Interviewer: Which surface does this minibinder cover? The target is a co-chaperone DjlA N-terminal domain-containing protein from Alteromonadaceae.

Target sequence: MLKSFLKLFEESHKKAEPAYTIELATAALLSELVNADNQVTDTEKEEYEKQLKRLVNVDDEAMELLLQRGHQTADDAVDLVHFTQVLNNHYSAEEKVSVIKSLWVIAYADNSLAPLEESTIRQIADLLYVPHSQFIKTKLEVVEGTK

Starting binder, 75 residues: SRAARRARLEQRLRSARIILYEVQFAGGAALEEAAARLIRFLLSFDPEDLDTGLRVVSEASGANLEGLREFFRQQ

Folding the sequences together gives this model.
Amino acid sequence: MLKSFLKLFEESHKKAEPAYTIELATAALLSELVNADNQVTDTEKEEYEKQLKRLVNVDDEAMELLLQRGHQTADDAVDLVHFTQVLNNHYSAEEKVSVIKSLWVIAYADNSLAPLEESTIRQIADLLYVPHSQFIKTKLEVVEGTK
Amino acid sequence: SRAARRARLEQRLRSARIILYEVQFAGGAALEEAAARLIRFLLSFDPEDLDTGLRVVSEASGANLEGLREFFRQQ
């Protein structure tokens, strides 16, 4: 039974490389911050999971795969460009700003911001065409909170 | 309600695509496990929605629908 499915799947795998889903591209972008300093704290992992659940609407089985796969997918600079292209093709300006805010929340999970994390968020915001004013506004909203 | 059913189906279809993506990139024993997860997930659809789930897999994999229907008939 399983071997029959795998045989049917083999033809599709040879014909085309599948595009990343919006959900996988989002997970990979958020994972970039968690991987940025080669340290993954429980606080950062918990915040990554919260933000991914806020941004995407999938059931628990798919979420588990996204959490595992997002870290594995995040390591390639070429994949970063492809991920941002996926979001640019499907997300509104407001949705992309929401992604940038989530990146700040994850980066500030331990109440500090490493220069590499800020540089990474800036790179992602540039690739998503998020205006610099919104990049700064979302940072301030997270660092200083809602007034 | 009709809107609630549609929203649940859309969520399940997004989930199916993610699981199919894992099948597409897994290798060896991981491929068999990922494929098993997709099969179990597709079997959890309501009968009326199972045809839609099979279409998602067929379109994404390039497999014809008849092959997928025979596969699930044996379950």

Designer: It covers a greasy helix carrying target F5, L6 and F9, a loop around target P18, and a stretch from target N57 to R69 that mixes hydrophobic and charged side chains. All structures and binding outcomes here come from computation rather than measurement.

Interviewer: The start is our current lead. Which way does binding move with the swap F25D?

Designer: Sharply downward, by prediction. Binder F25, on helix 1, rests against target P18, and the variant has no reliable placement. A charge may be a poor substitute for that nonpolar contact in this setting, though that doesn't show a ring is required.

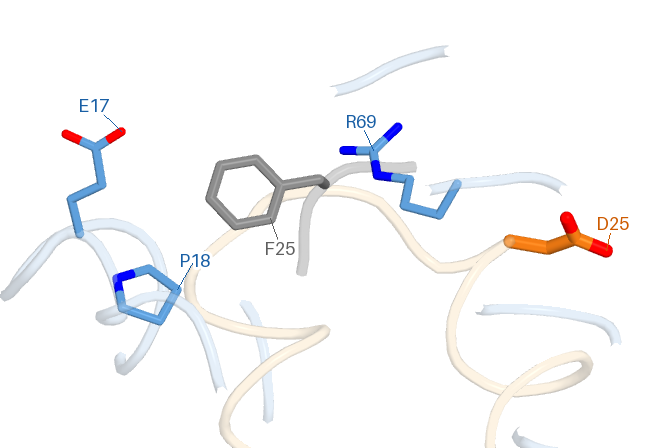
F25D on the earlier pose near target E17, P18 and R69, with the old side chain gray, the new one orange and target residues blue. Only one of the repeated predictions is pictured each time, with dashes for its possible hydrogen bonds; the text counts only contacts that most of the models share.

Interviewer: What's your best estimate for R14S, Y21M and E22D together: stronger, weaker or preserved binding?

Designer: Much weaker, by this estimate. On the current lead's helix 1, R14 hydrogen-bonds to the backbone of target N57, Y21 lies against target Y20, L24 and R69, and E22 forms a salt bridge with target R69. The variant isn't placed convincingly, and I can't separate the three effects.

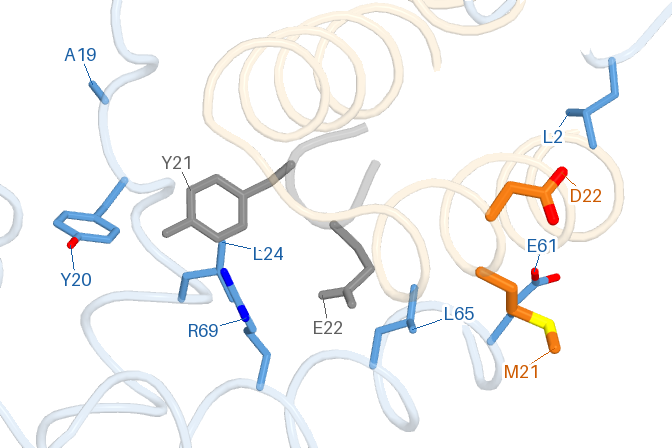
Y21M and E22D on the earlier pose, with target Y20, L24, L65 and R69.

Interviewer: How does A36F alter recognition of the target?

Designer: Predicted recognition worsens greatly. Binder A36, on helix 2, only grazes target L2, and with phenylalanine no dependable complex emerges. There may be too little room for a ring.

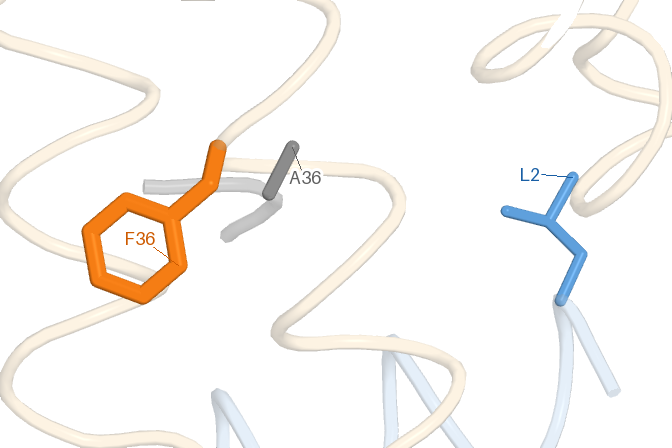
A36F beside target L2.

Interviewer: Suppose S15Y, A35V and G62E go in. What happens to binding?

Designer: It's expected to fall steeply. Binder S15 hydrogen-bonds to target D59, binder A35 nestles against target F5 and L6, and binder G62, in a loop, skims target S12. All three grow, so crowding is plausible, but the variant's position is too uncertain to say where.

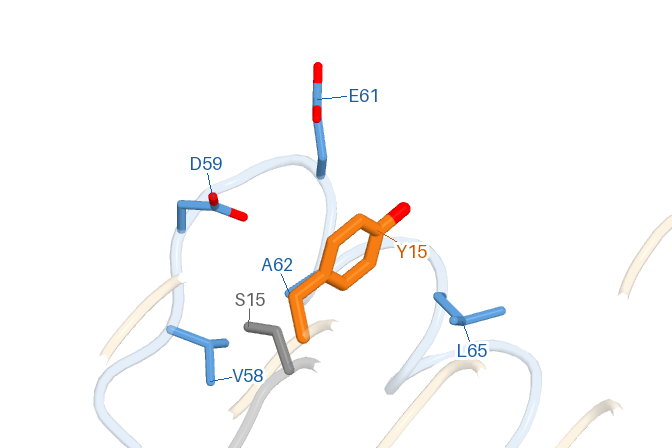
S15Y with target V58, D59, E61, A62 and L65.

Interviewer: If Q11R, R14N and V23F were the only differences from the current lead, would binding stay the same?

Designer: No, it's predicted to drop heavily. Binder Q11 and R14 hydrogen-bond to the target loop at N57, while binder V23 touches target F9. With three helix 1 swaps and no trustworthy arrangement afterward, none can take the blame alone.

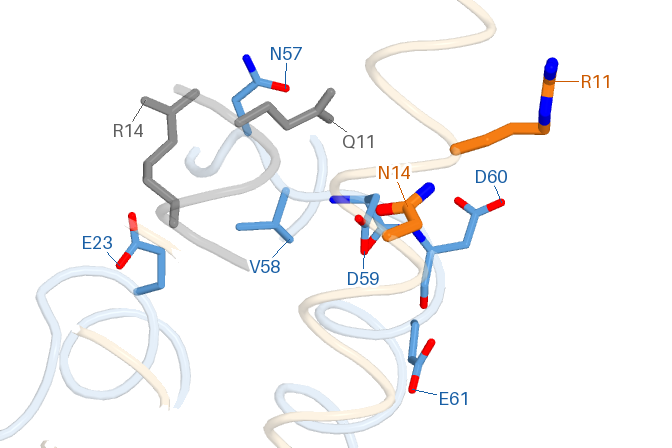
Q11R and R14N on the earlier pose, near target N57, V58 and D59.

Interviewer: Good or bad for binding: A36I?

Designer: Very bad, in the prediction. Alanine's slight contact with target L2 gives way to a complex with no settled geometry. Both a branched chain and a ring fare poorly, suggesting binder position 36 needs to be small.

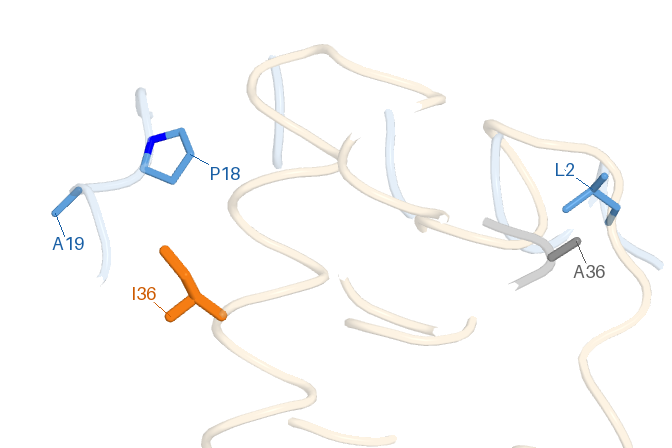
A36I on the earlier pose, with target L2, P18 and A19.

Interviewer: For the variant with I18Y, F25D and Q75V, what's the direction of any change?

Designer: There's essentially none in predicted binding. Binder I18 sits among target E23, V58, A62 and L66, whereas tyrosine meets target L65 and L66. Binder D25 trades target P18 for a salt bridge with target R69, and binder position 75 keeps touching target M1. So F25D, damaging alone, is tolerated in this company, perhaps helped by that bridge. The start remains the current lead.

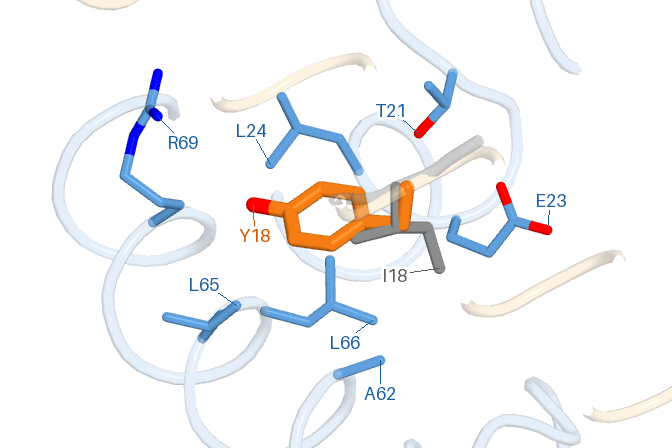
I18Y among target E23, A62, L65 and L66.

Interviewer: Would you estimate that Q11R alone strengthens, weakens or preserves binding?

Designer: It strengthens predicted binding. Arginine gives up glutamine's hydrogen bonds to target N57 and V58, still leans on both, and adds a salt bridge to target D59. Binder R12 also pairs with that aspartate, and binder V57 meets target F9 as binder V23 and Q24 leave it. Positive charge near an acidic loop plausibly helps. This variant becomes the current lead.

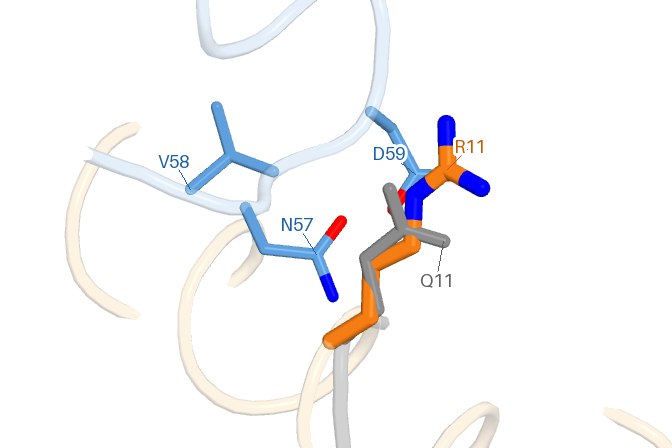
Q11R beside target N57, V58 and D59.

Interviewer: What does G67F do to recognition?

Designer: Modelled recognition is about unchanged. On binder helix 4, glycine hardly reaches target L8, while phenylalanine settles against it. Binder V23 regains target F9, but binder S15 loses a hydrogen bond to target D59. The changes may cancel, and the swap isn't kept.

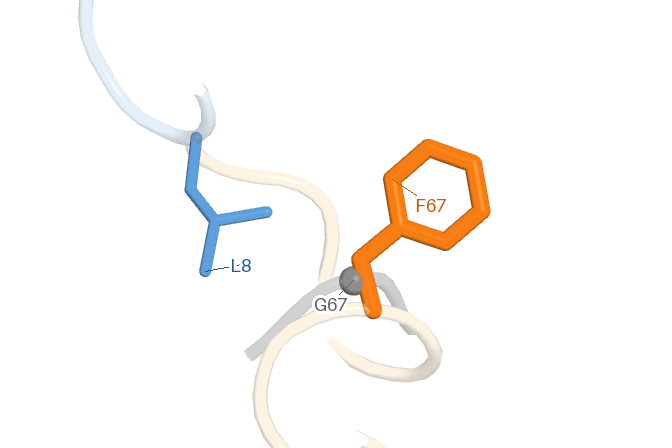
G67F next to target L8.

Interviewer: And if L38F is introduced, what happens?

Designer: Computed binding decreases drastically. Binder L38, on helix 2, presses against target F5, and the variant finds no credible fit. Both side chains are hydrophobic, so I suspect the ring's size or shape.

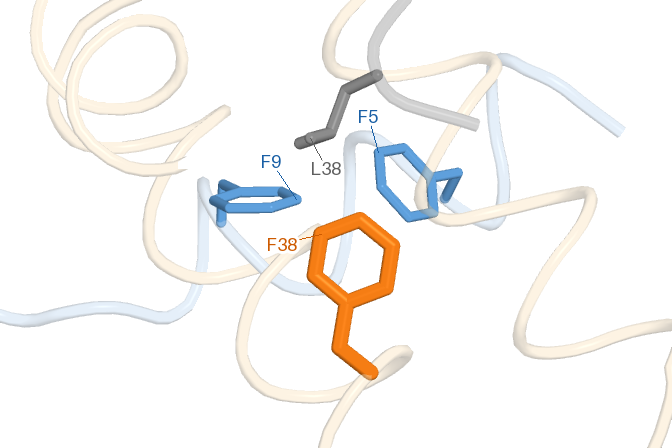
L38F on the earlier pose, with target F5 and F9.

Interviewer: With only R2P, R11Q and I19K changed, would binding hold steady?

Designer: No, a large decrease is predicted. Binder position 2 has no lasting target contact either way, and binder Q11 recovers its hydrogen bonds but loses the salt bridge. Binder I19 lies against target E61 and L65, while lysine bridges to target D59 and E61. Meanwhile, binder R12, R14 and S15 each lose a polar link to the target loop. Lysine may disturb that network, but its effect isn't isolated.

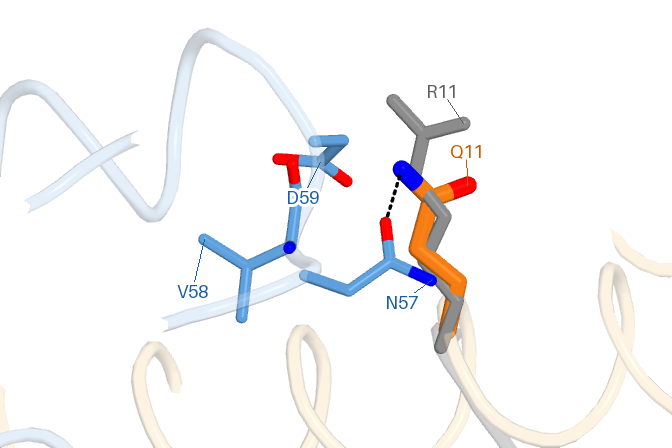
R11Q with target N57, V58 and D59.

Interviewer: Is Q24V good or bad for binding?

Designer: Neither, as modelled. Either side chain at this helix 1 position touches target P18, so the amide seems dispensable. Binder Y21 exchanges target L24 for T21, and binder S15 loses a hydrogen bond. The current lead stands.

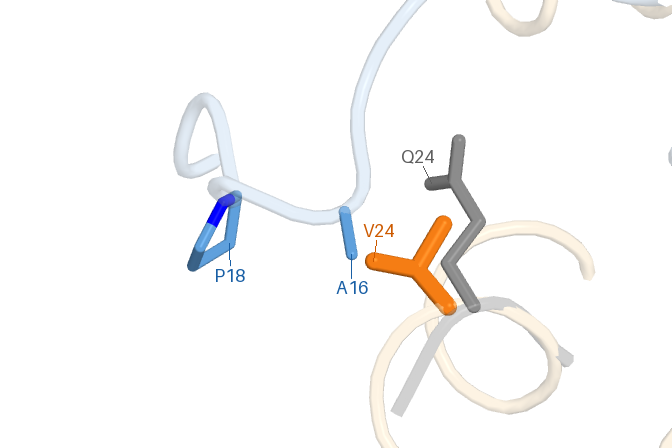
Q24V near target A16 and P18.

Interviewer: Which direction does binding take with R17H, Q24Y and L31I?

Designer: It stays roughly level in the prediction. Binder H17 makes fuller contact with target T21 than arginine does. Binder Y24 leaves target P18 and only brushes target F9 and S12, while binder I31 keeps leucine's contact with target L6. Gains may offset losses, and none of these carries forward.

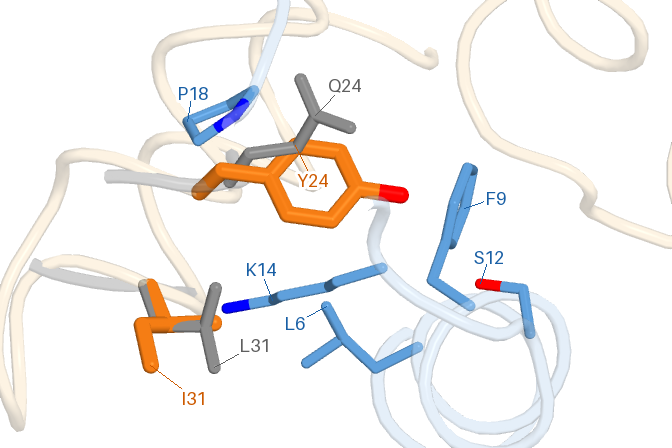
Q24Y and L31I with target L6, F9, S12 and P18.

Interviewer: Your estimate for I19N, Q24F and A35M: strengthened, weakened or preserved?

Designer: Greatly weakened, the prediction says. Binder I19 normally meets target E61 and L65, binder Q24 meets target P18, and binder A35 meets target F5 and L6. Lost hydrophobic surface or added bulk could matter, but there's no clear bound arrangement to tell us.

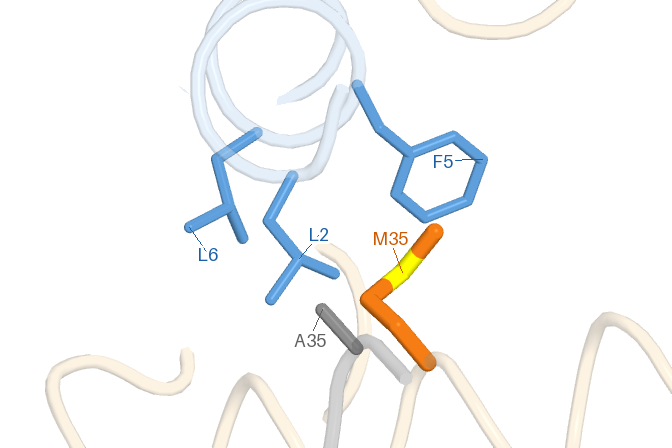
A35M on the earlier pose, with target L2, F5 and L6.

Interviewer: How is recognition altered by E22Y, Q24M and G67W?

Designer: It's predicted to worsen severely. Binder Y22 touches target L24, L65 and R69 but lacks glutamate's salt bridge. Binder M24 keeps target P18, and binder W67 finds no consistent partner. The binder also shifts, separating its A35 from target L6 and its V57 from target F9. The missing charge pair is one possible cause.

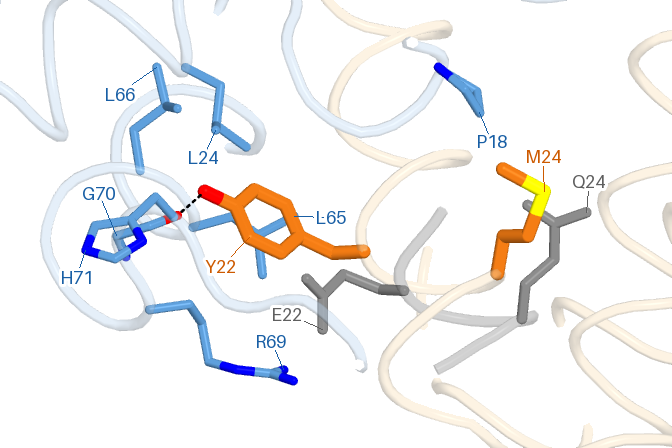
E22Y and Q24M near target P18, L24, L65 and R69, with the old binder laid onto the new pose.

Interviewer: Say S15W, Q24H and F41Y are introduced. What becomes of binding?

Designer: Expected binding decreases by a wide margin. Binder S15 and F41 both contact target D59, and binder Q24 contacts target P18. The variant can't be positioned with any certainty. Tryptophan removes serine's hydroxyl and may crowd the loop, although both aromatic swaps at binder position 15 come with other changes.

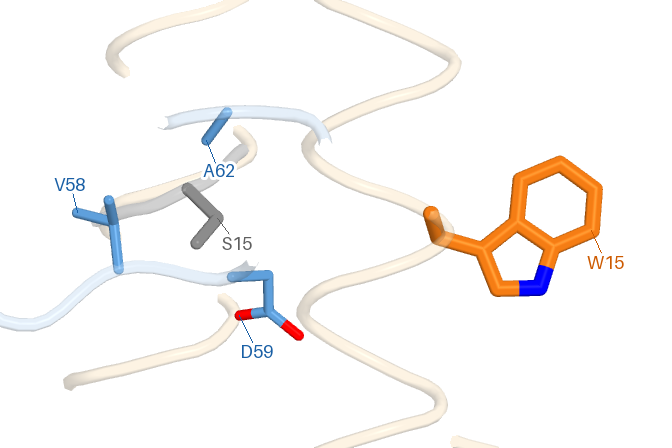
S15W on the earlier pose, with target V58, D59 and A62.

Interviewer: If R2P, R11Q and F25V were the only differences, would binding remain the same?

Designer: No, it's predicted to increase, making this the current lead. Binder P2 has no stable target contact. Binder Q11 gives up the bridge to target D59 and hydrogen-bonds to the backbone of target V58. Binder F25 rests against target P18 and R69, which valine scarcely reaches, and binder A63 loses target L8. These contacts don't explain the gain.

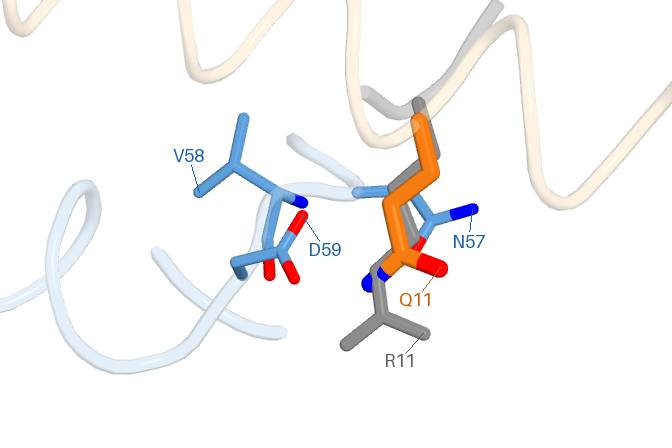
R11Q alongside target N57, V58 and D59.

Interviewer: Which design ranks best overall?

Designer: That one, with predicted binding far better than the start's. Because binder position 11 returns to glutamine, it differs from the start only by R2P and F25V, and neither is tested alone.

Its sequence: SPAARRARLEQRLRSARIILYEVQVAGGAALEEAAARLIRFLLSFDPEDLDTGLRVVSEASGANLEGLREFFRQQ

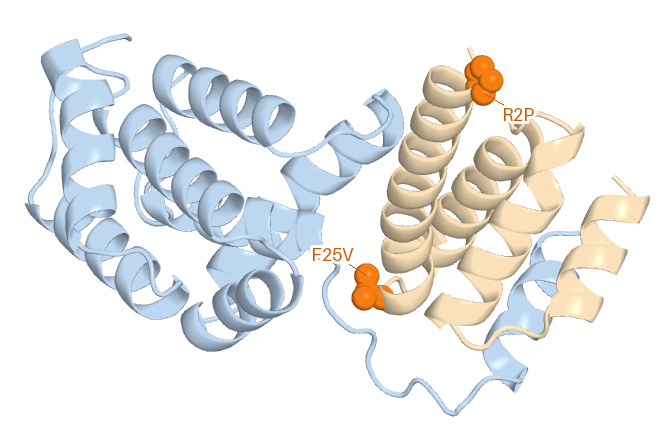
The whole final complex, target pale blue and binder pale orange, with the R2P and F25V side chains as orange spheres.

Interviewer: So what does this target want from a binder?

Designer: The predictions favor hydrophobic cover in two places. Binder L20, L31, A35, L38, I39, V57, F71 and F72 surround target F5, L6 and F9. Binder I18 and I19 cover the patch around target A62, L65 and L66, with binder Y21 against target Y20, L24 and R69.

They also favor matched polar partners. Binder R8, R12 and a small hydrogen-bonding S15 engage target D59, while binder Q11 and R14 hold the neighboring backbone. Binder R37 pairs with target E61, and binder E22 with target R69. Many of these roles rest on contacts alone.

On the binder, position 11 can be arginine or glutamine depending on context, 24 accepts valine, and 67 accepts phenylalanine. Position 25 is valine in the best design, and aspartate there is tolerated only alongside other swaps. The predictions argue most clearly against bulk at 36 and phenylalanine at 38. More tentatively, since the swaps come in groups, they disfavor enlarging 15 or 35, making 19 polar, or replacing R14 or E22.